# Nanobody variants against a Thiothrix HPt domain

Target, an HPt domain-containing protein from Thiothrix: MTAHSPINATTYAELQEIMADEFAEIIDFFITDTESSLKLLQHCVDTQDSAQVGTICHKLKSSSKIIGAFELAEFTRLLEDYKDHQNQTAAALHISQMREEFSRVLTWLKQQPAIA

Starting nanobody: EVQLVESGGGVVQPGGSLRLSCAASGFTSTLSVMYWYRQAAGIERELIAAINLNGDTKYVDSVKGRFTISRDNSENTMYLQMNSLRAEDTGLYYCARVFMAGDFDDPREASIDSWGQGTLVTVSS

Structure prediction before any mutation:
Amino acid sequence: MTAHSPINATTYAELQEIMADEFAEIIDFFITDTESSLKLLQHCVDTQDSAQVGTICHKLKSSSKIIGAFELAEFTRLLEDYKDHQNQTAAALHISQMREEFSRVLTWLKQQPAIA
Amino acid sequence: EVQLVESGGGVVQPGGSLRLSCAASGFTSTLSVMYWYRQAAGIERELIAAINLNGDTKYVDSVKGRFTISRDNSENTMYLQMNSLRAEDTGLYYCARVFMAGDFDDPREASIDSWGQGTLVTVSS
């Protein structure tokens, strides 16, 4: 059994190099924005606002890819399809997968010395 | 929140040049894709140019070779150099930003987190 890092280390290191002074702020923004988005996504699925789910997911998929959180991006892509099929059971599964993966991402980020 | 302010519009003759600026204030981050849109009277806004954090650029065919988008991250300012202007370039020019974007994604207006107020470019003889 092989455990994969929730963040691609090469992508993350490249972002850190490019962003320099801004890097810590970018990561803080990602964390805060993703936490807020997951709460709003749950609300939008509960109220069957599939268009808003699509909008939130499109943005979050992009930000996840930028930091190298590719598994989180994939689960977000799957939830994005809710705008087309409106399957409540699938949406609940995908939100759960996103929460679990985001928890793995947070744990990984907290282990990185360059964020503080 | 970020605020974007365009400047540099004006009246020029066909074949002339203008340089537009888009200054950002507030929460300014270089991790963004910046866009120029234009809107002629009675028409929906159209995307004309984009630039990512790495300086990669994209243009619609009608402005390729005549317009150059650039950005100065140290000044939080984006530019559009417009050369060989034509009457059909007349319109209101807007800058726009998608934060936390490193590549050219969906240019749909729903993804944009900030718009400028627009600067008017009039090309007439």
């Amino acid at each position: 059994m092989t455990a994969h890092s929730p963040i691609n280390a090469t992508t993350y290191a490249e972002l850190q190099e490019i962003m320099a002074d801004e890097f810590a702020e970018i990561i803080d923004f990602f964390i805060t924005d993703t936490e807020s988005s997951l709460k709003l996504l749950q609300h939008c699925v509960d109220t069957q606002d599939s268009a808003q789910v699509g909008t939130i997911c499109h943005k979050l998929k992009s930000s996840s890819k930028i930091i190298g959180a590719f598994e989180l991006a994939e689960f977000t892509r799957l939830l994005e399809d809710y705008k087309d099929h409106q399957n409540q059971t699938a949406a609940a599964l995908h939100i759960s997968q996103m929460r679990e993966e985001f928890s793995r991402v947070l744990t990984w980020l907290k282990q990185q010395p360059a964020i503080a | 929140e970020v605020q974007l302010v365009e400047s540099g519009g004006g009246v020029v003759q066909p074949g002339g040049s203008l340089r537009l600026s888009c200054a950002a204030s507030g929460f300014t981050s270089t991790l963004s894709v910046m866009y120029w849109y234009r809107q002629a009277a009675g028409i929906e806004r159209e995307l004309i140019a984009a630039i990512n954090l790495n300086g990669d650029t994209k243009y619609v065919d009608s402005v390729k070779g005549r317009f150059t988008i650039s950005r100065d991250n140290s000044e939080n300012t984006m530019y559009l150099q417009m050369n060989s202007l034509r009457a059909e370039d007349t319109g209101l020019y807007y800058c726009a930003r998608v934060f936390m974007a490193g590549d050219f994604d969906d240019p749909r207006e729903a993804s944009i987190d900030s718009w400028g107020q627009g600067t008017l470019v009039t090309v007439s003889s």

The site lies on the target's helices. It includes nonpolar residues (Leu15, Ile18, Met19, Ile26, Phe29, Phe30, Ile66, Ile67), the acidic Glu22 and Glu25, and a polar region around Thr55, His58 and Lys59. Numbering is sequential along each chain and follows no antibody scheme. All structures and outcomes here come from computation, and none is measured.

## Design 1: M100R

The calculation disfavors M100R, in the binder's CDR3, relative to the start. Neither sequence has a reliably modelled binding position, so contacts cannot explain the difference.

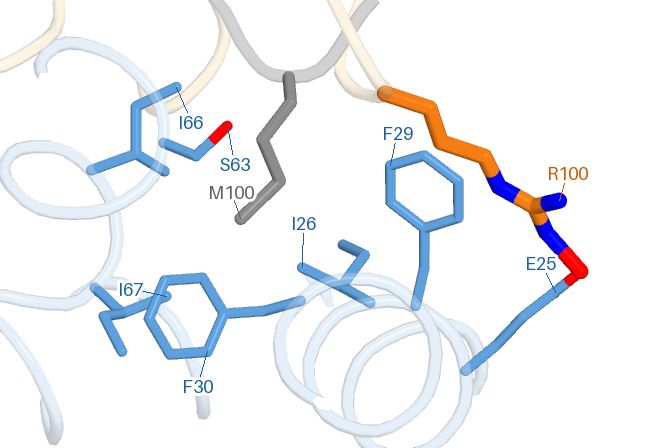
M100R, with the old side chain gray, the new one orange and target residues, including Ile26, Phe29 and Phe30, blue. Here and below, any dashes link polar atoms that lie close in one sampled model; the description keeps to bonds found in a majority of the models.

## Design 2: S29N

S29N, in CDR1, is favored and becomes the current lead. The nanobody now takes a defined position on the target. Asn29 itself makes no consistent contact, leaving the cause of the gain unclear.

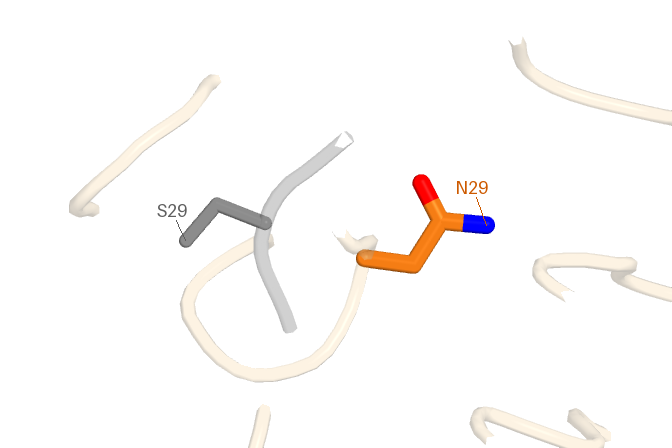
S29N, with the old binder overlaid on the new pose and no target residue near enough to draw.

## Design 3: L53K and D113E

Combining L53K in CDR2 with D113E in CDR3 is strongly disfavored. In the lead, Leu53 grazes target Ile66 and Asp113 forms a salt bridge with target Lys59; the variant cannot be placed reliably. A charge near a nonpolar surface or an overlong acidic side chain could be responsible.

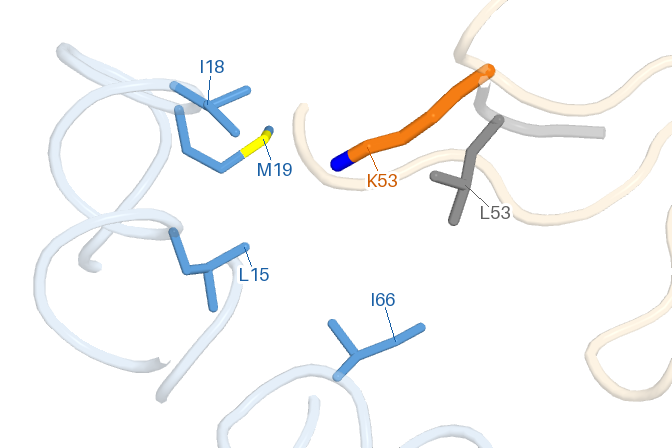
L53K overlaid on the earlier pose, with target Leu15, Ile18, Met19 and Ile66.

## Design 4: L31T and S111Y

L31T in CDR1 with S111Y in CDR3 is heavily disfavored, and the pose becomes uncertain. The lead's Leu31 rests against target Leu15, Met19, Ile26 and Ile66, while its Ser111 just reaches target Thr55. Smaller, more polar threonine probably covers that nonpolar patch poorly, although the bulky tyrosine may also interfere.

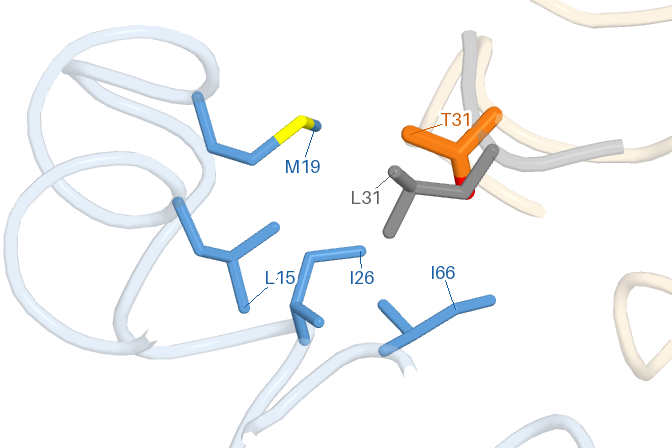
L31T overlaid on the earlier pose, with target Leu15, Met19, Ile26 and Ile66.

## Design 5: F99V and S111T

The CDR3 changes F99V and S111T are disfavored by a wide margin. Beforehand, Phe99 packs against target Ile26 and Phe29, and Ser111 skims target Thr55; afterwards, no dependable pose remains. Valine may be too short to replace the ring, but its effect cannot be separated from threonine's.

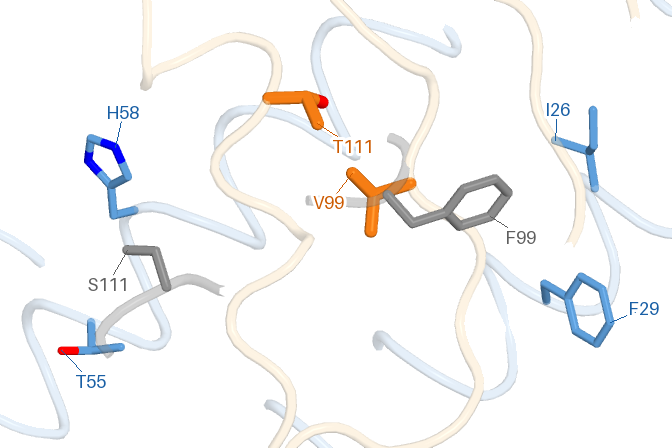
F99V and S111T, with target Ile26, Phe29, Thr55 and His58.

## Design 6: F99L and R108S

F99L with R108S, both in CDR3, ranks about level with the current lead, which stays. Leu99 retains phenylalanine's contacts with target Ile26 and Phe29, suggesting that a ring is dispensable. Ser108 lies against target Thr55, whereas arginine only brushes target Gly54, His58 and Glu80.

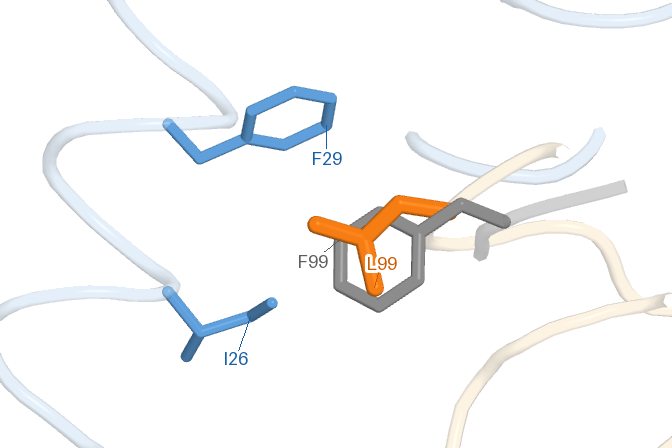
F99L, with target Ile26 and Phe29.

## Design 7: N54Y and M100F

Together, N54Y in CDR2 and M100F make little difference and are not kept. Tyr54 reaches target Ile18, where asparagine has no lasting contact. Met100 sits among target Ile26, Phe29, Phe30, Ser63 and Ile66, sharing a backbone hydrogen bond with that serine. Phe100 preserves most of this packing but loses the Ile66 contact and the bond, so gains and losses may cancel.

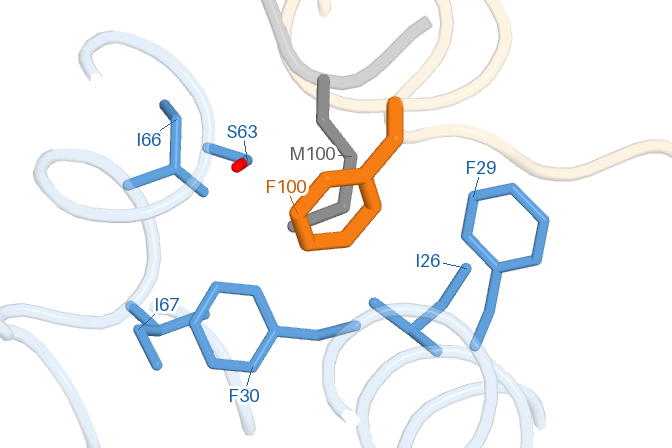
M100F, with target residues including Ile26, Phe29, Phe30 and Ser63.

## Design 8: T30S and S111D

T30S in CDR1 with S111D is neither favored nor disfavored, and the lead is unchanged. Asp111 replaces a faint contact at target Thr55 with a hydrogen bond to target His58 and packing against target Lys59, plausible partners for an acid. Ser30, lacking threonine's methyl group, loses most of its contact with target Met19, which may offset any benefit.

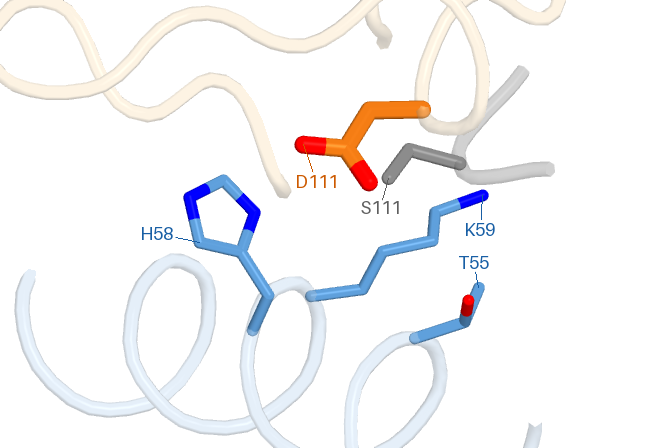
S111D, with target Thr55, His58 and Lys59.

## Design 9: F99L

F99L alone is roughly neutral and is not carried forward. Leucine again covers target Ile26 and Phe29, and its backbone hydrogen-bonds to target Lys59. A sufficiently long aliphatic side chain appears adequate here. The similar outcome of design 6 suggests that R108S matters little.

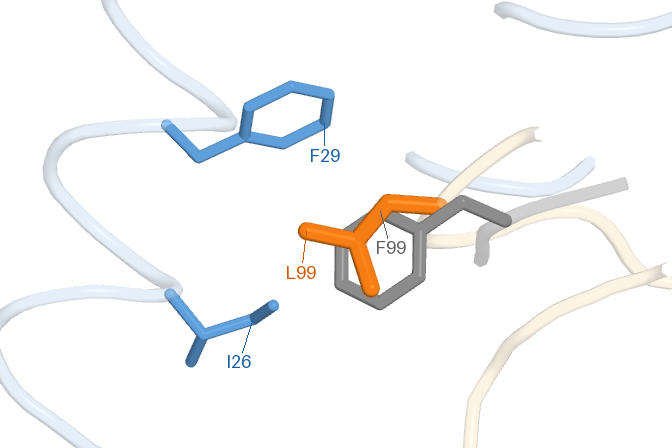
F99L as a single change, with target Ile26 and Phe29.

## Design 10: A101V

A101V, in CDR3, is disfavored by the calculation. Ala101 lightly touches target Ser62 and Ile66, and with valine the binding position is no longer clear. A branched side chain may crowd this part of the loop.

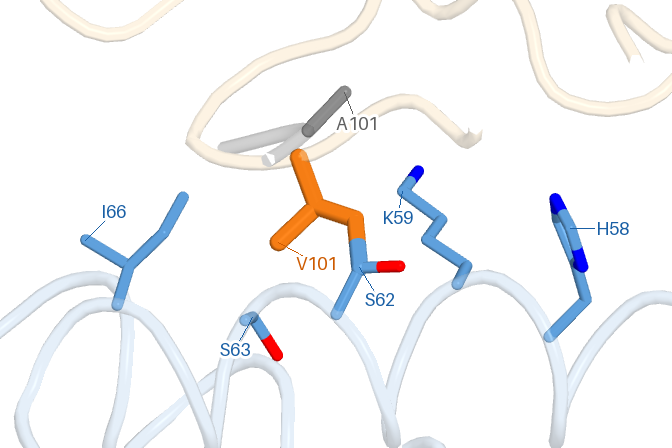
A101V, with target residues including Lys59, Ser62 and Ile66.

## Design 11: F104V and S111D

The CDR3 pair F104V and S111D is favored, and both changes join S29N in the current lead. Asp111 again trades serine's marginal contact for a hydrogen bond to target His58 and packing against target Lys59. Neither residue at binder position 104 engages the target consistently.

Elsewhere, binder Phe27 gains contact with target Ile26 and binder Asp106 bonds to target His58, while binder Asp113 loses its salt bridge. Because design 8 also contains S111D and is neutral, the aspartate cannot take sole credit.

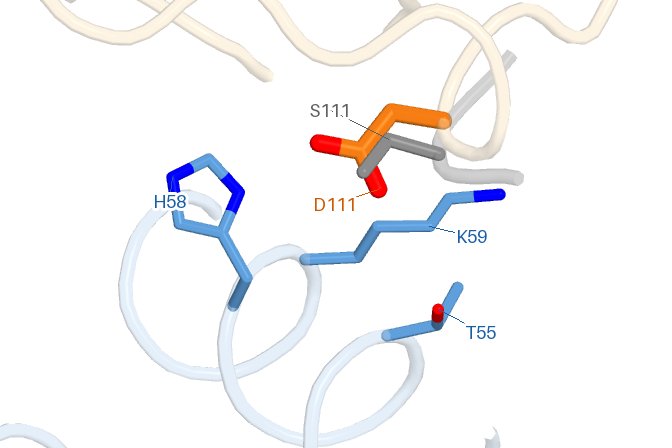
S111D in this design, with target Thr55, His58 and Lys59.

## Design 12: M100R

On the current lead, M100R is strongly disfavored. Methionine nestles against target Ile26, Phe29, Ser63 and Ile66, whereas the arginine variant has no trustworthy placement. Burying a charge in this mostly hydrophobic patch is probably costly, which fits the tolerance of phenylalanine in design 7.

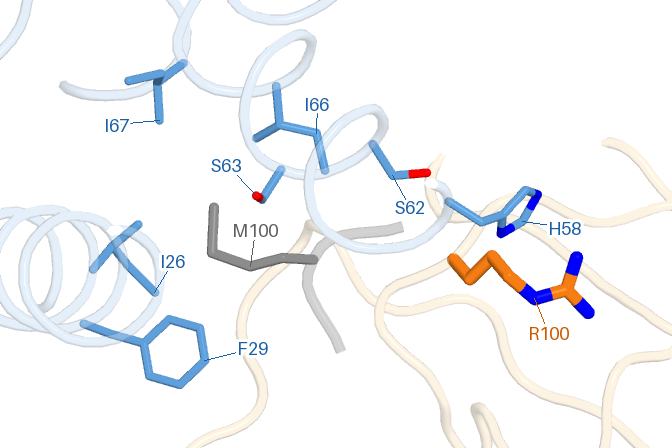
M100R overlaid on the earlier pose, with target residues including Ile26, Phe29, Ser63 and Ile66.

## Design 13: F27V and L31T

F27V with L31T, both in CDR1, is disfavored. In the lead, Phe27 meets target Glu25 and Ile26, and Leu31 covers target Leu15, Met19, Ile26 and Ile66. Neither replacement holds a stable contact, and the nanobody shifts, bringing its Thr30 onto target Ile26 and its Leu53 onto target Met19. Lost hydrophobic bulk at either position is a likely cause.

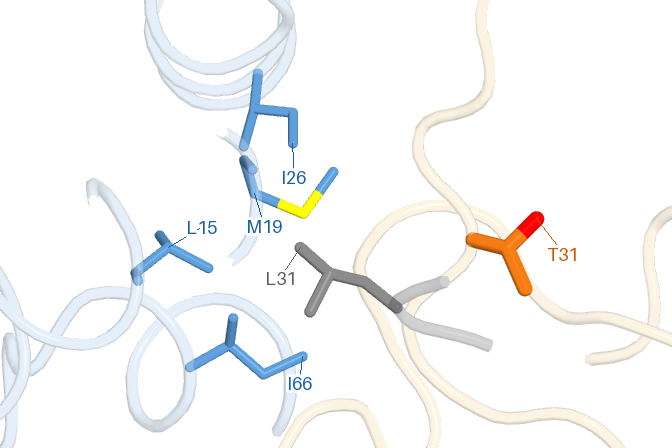
L31T, with target Leu15, Met19, Ile26 and Ile66.

## Design 14: G102L

G102L, in CDR3, is strongly favored and enters the current lead. Gly102 grazes target Ile66 and leucine has no persistent contact, so local packing does not explain the result.

In CDR1, however, Asn29 now hydrogen-bonds to target Glu25 and the backbone of target Glu22, while some packing is lost, including that of binder Leu31 against target Ile66. Replacing flexible glycine may restrict CDR3 and adjust how the nanobody sits.

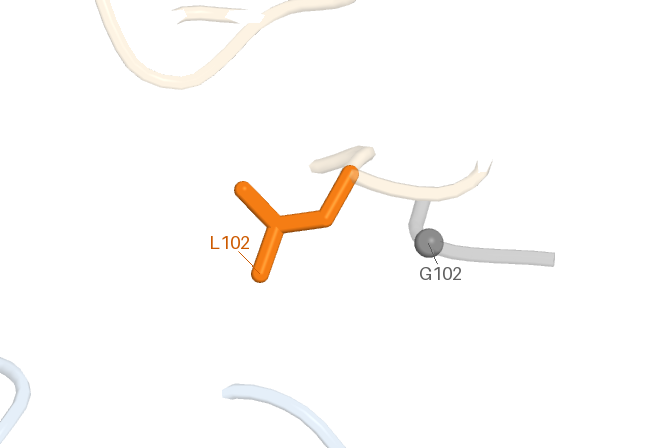
G102L, with no target residue near enough to draw.

## Design 15: A101W

With A101W, the design is disfavored. Tryptophan lies against target His58, Lys59 and Ser62, where alanine only skims target Ile66, but binder Asn29 loses its hydrogen bonds to the target. Taken with the valine result, this suggests that bulk at position 101 disturbs the wider fit even when it adds local contact.

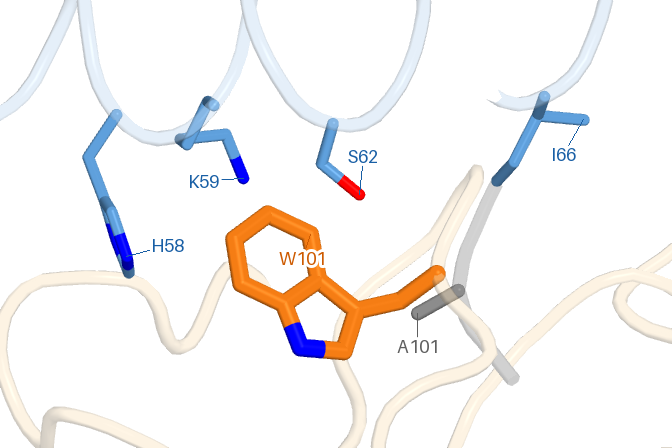
A101W, with target His58, Lys59, Ser62 and Ile66.

## Design 16: L31I and D111E

L31I with D111E is sharply disfavored. Ile31 keeps target Leu15 and Met19 but exchanges target Ile26 for Ile66, and Glu111 retains aspartate's partners, target His58 and Lys59. Binder Asn29 and Thr30 lose hydrogen bonds to the target's Glu22/Glu25 pair. Altered branching or extra length may displace CDR1, though neither change is tested alone.

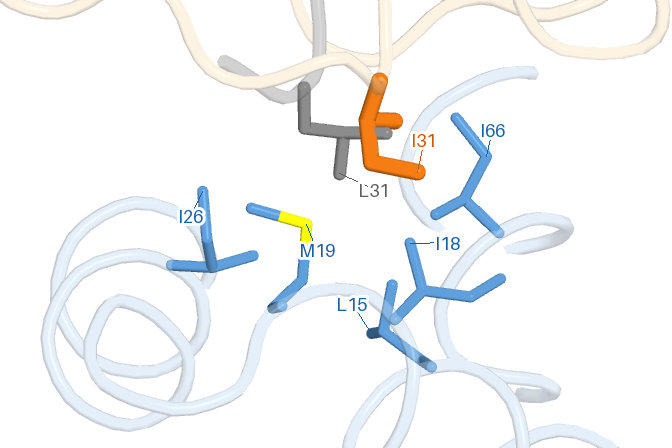
L31I, with target Leu15, Ile18, Met19, Ile26 and Ile66.

## Final design and target preferences

Design 14, carrying S29N, G102L, F104V and S111D, is the best overall. The calculation strongly favors it over the start, and its predicted interface is moderately confident.

Final sequence: EVQLVESGGGVVQPGGSLRLSCAASGFTNTLSVMYWYRQAAGIERELIAAINLNGDTKYVDSVKGRFTISRDNSENTMYLQMNSLRAEDTGLYYCARVFMALDVDDPREADIDSWGQGTLVTVSS

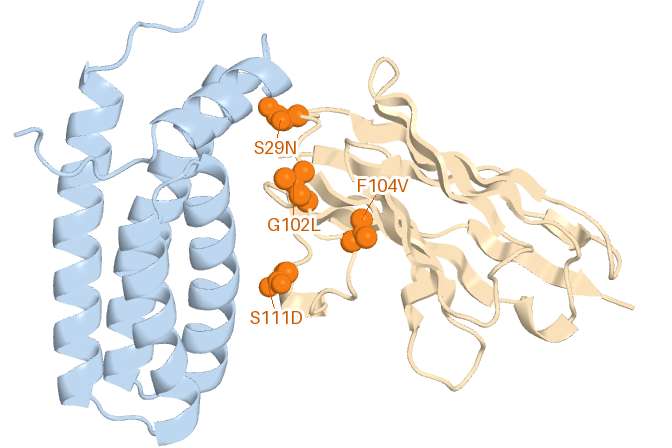
The final complex, with the target pale blue, the binder pale orange and side chains that differ from the start as orange spheres.

The predictions favor a hydrophobic core, with binder Leu31 against target Leu15, Met19 and Ile26, and binder Phe99 and Met100 around target Ile26 and Phe29. Sizeable nonpolar side chains suit these positions: leucine is tolerated at 99, as is phenylalanine at 100 alongside N54Y.

Around that core, the preferred model places short polar side chains: binder Asn29 and Thr30 at the target's Glu22/Glu25 pair, and binder Asp111 at target His58 and Lys59. The predictions also favor a small alanine at binder position 101 and leucine over glycine at 102, possibly through loop shape.

They argue against arginine at 100 and valine or tryptophan at 101. Designs that replace Leu31, put valine at 27 or 99, or lengthen Asp111 or Asp113 are also disfavored, although that evidence comes only from paired changes.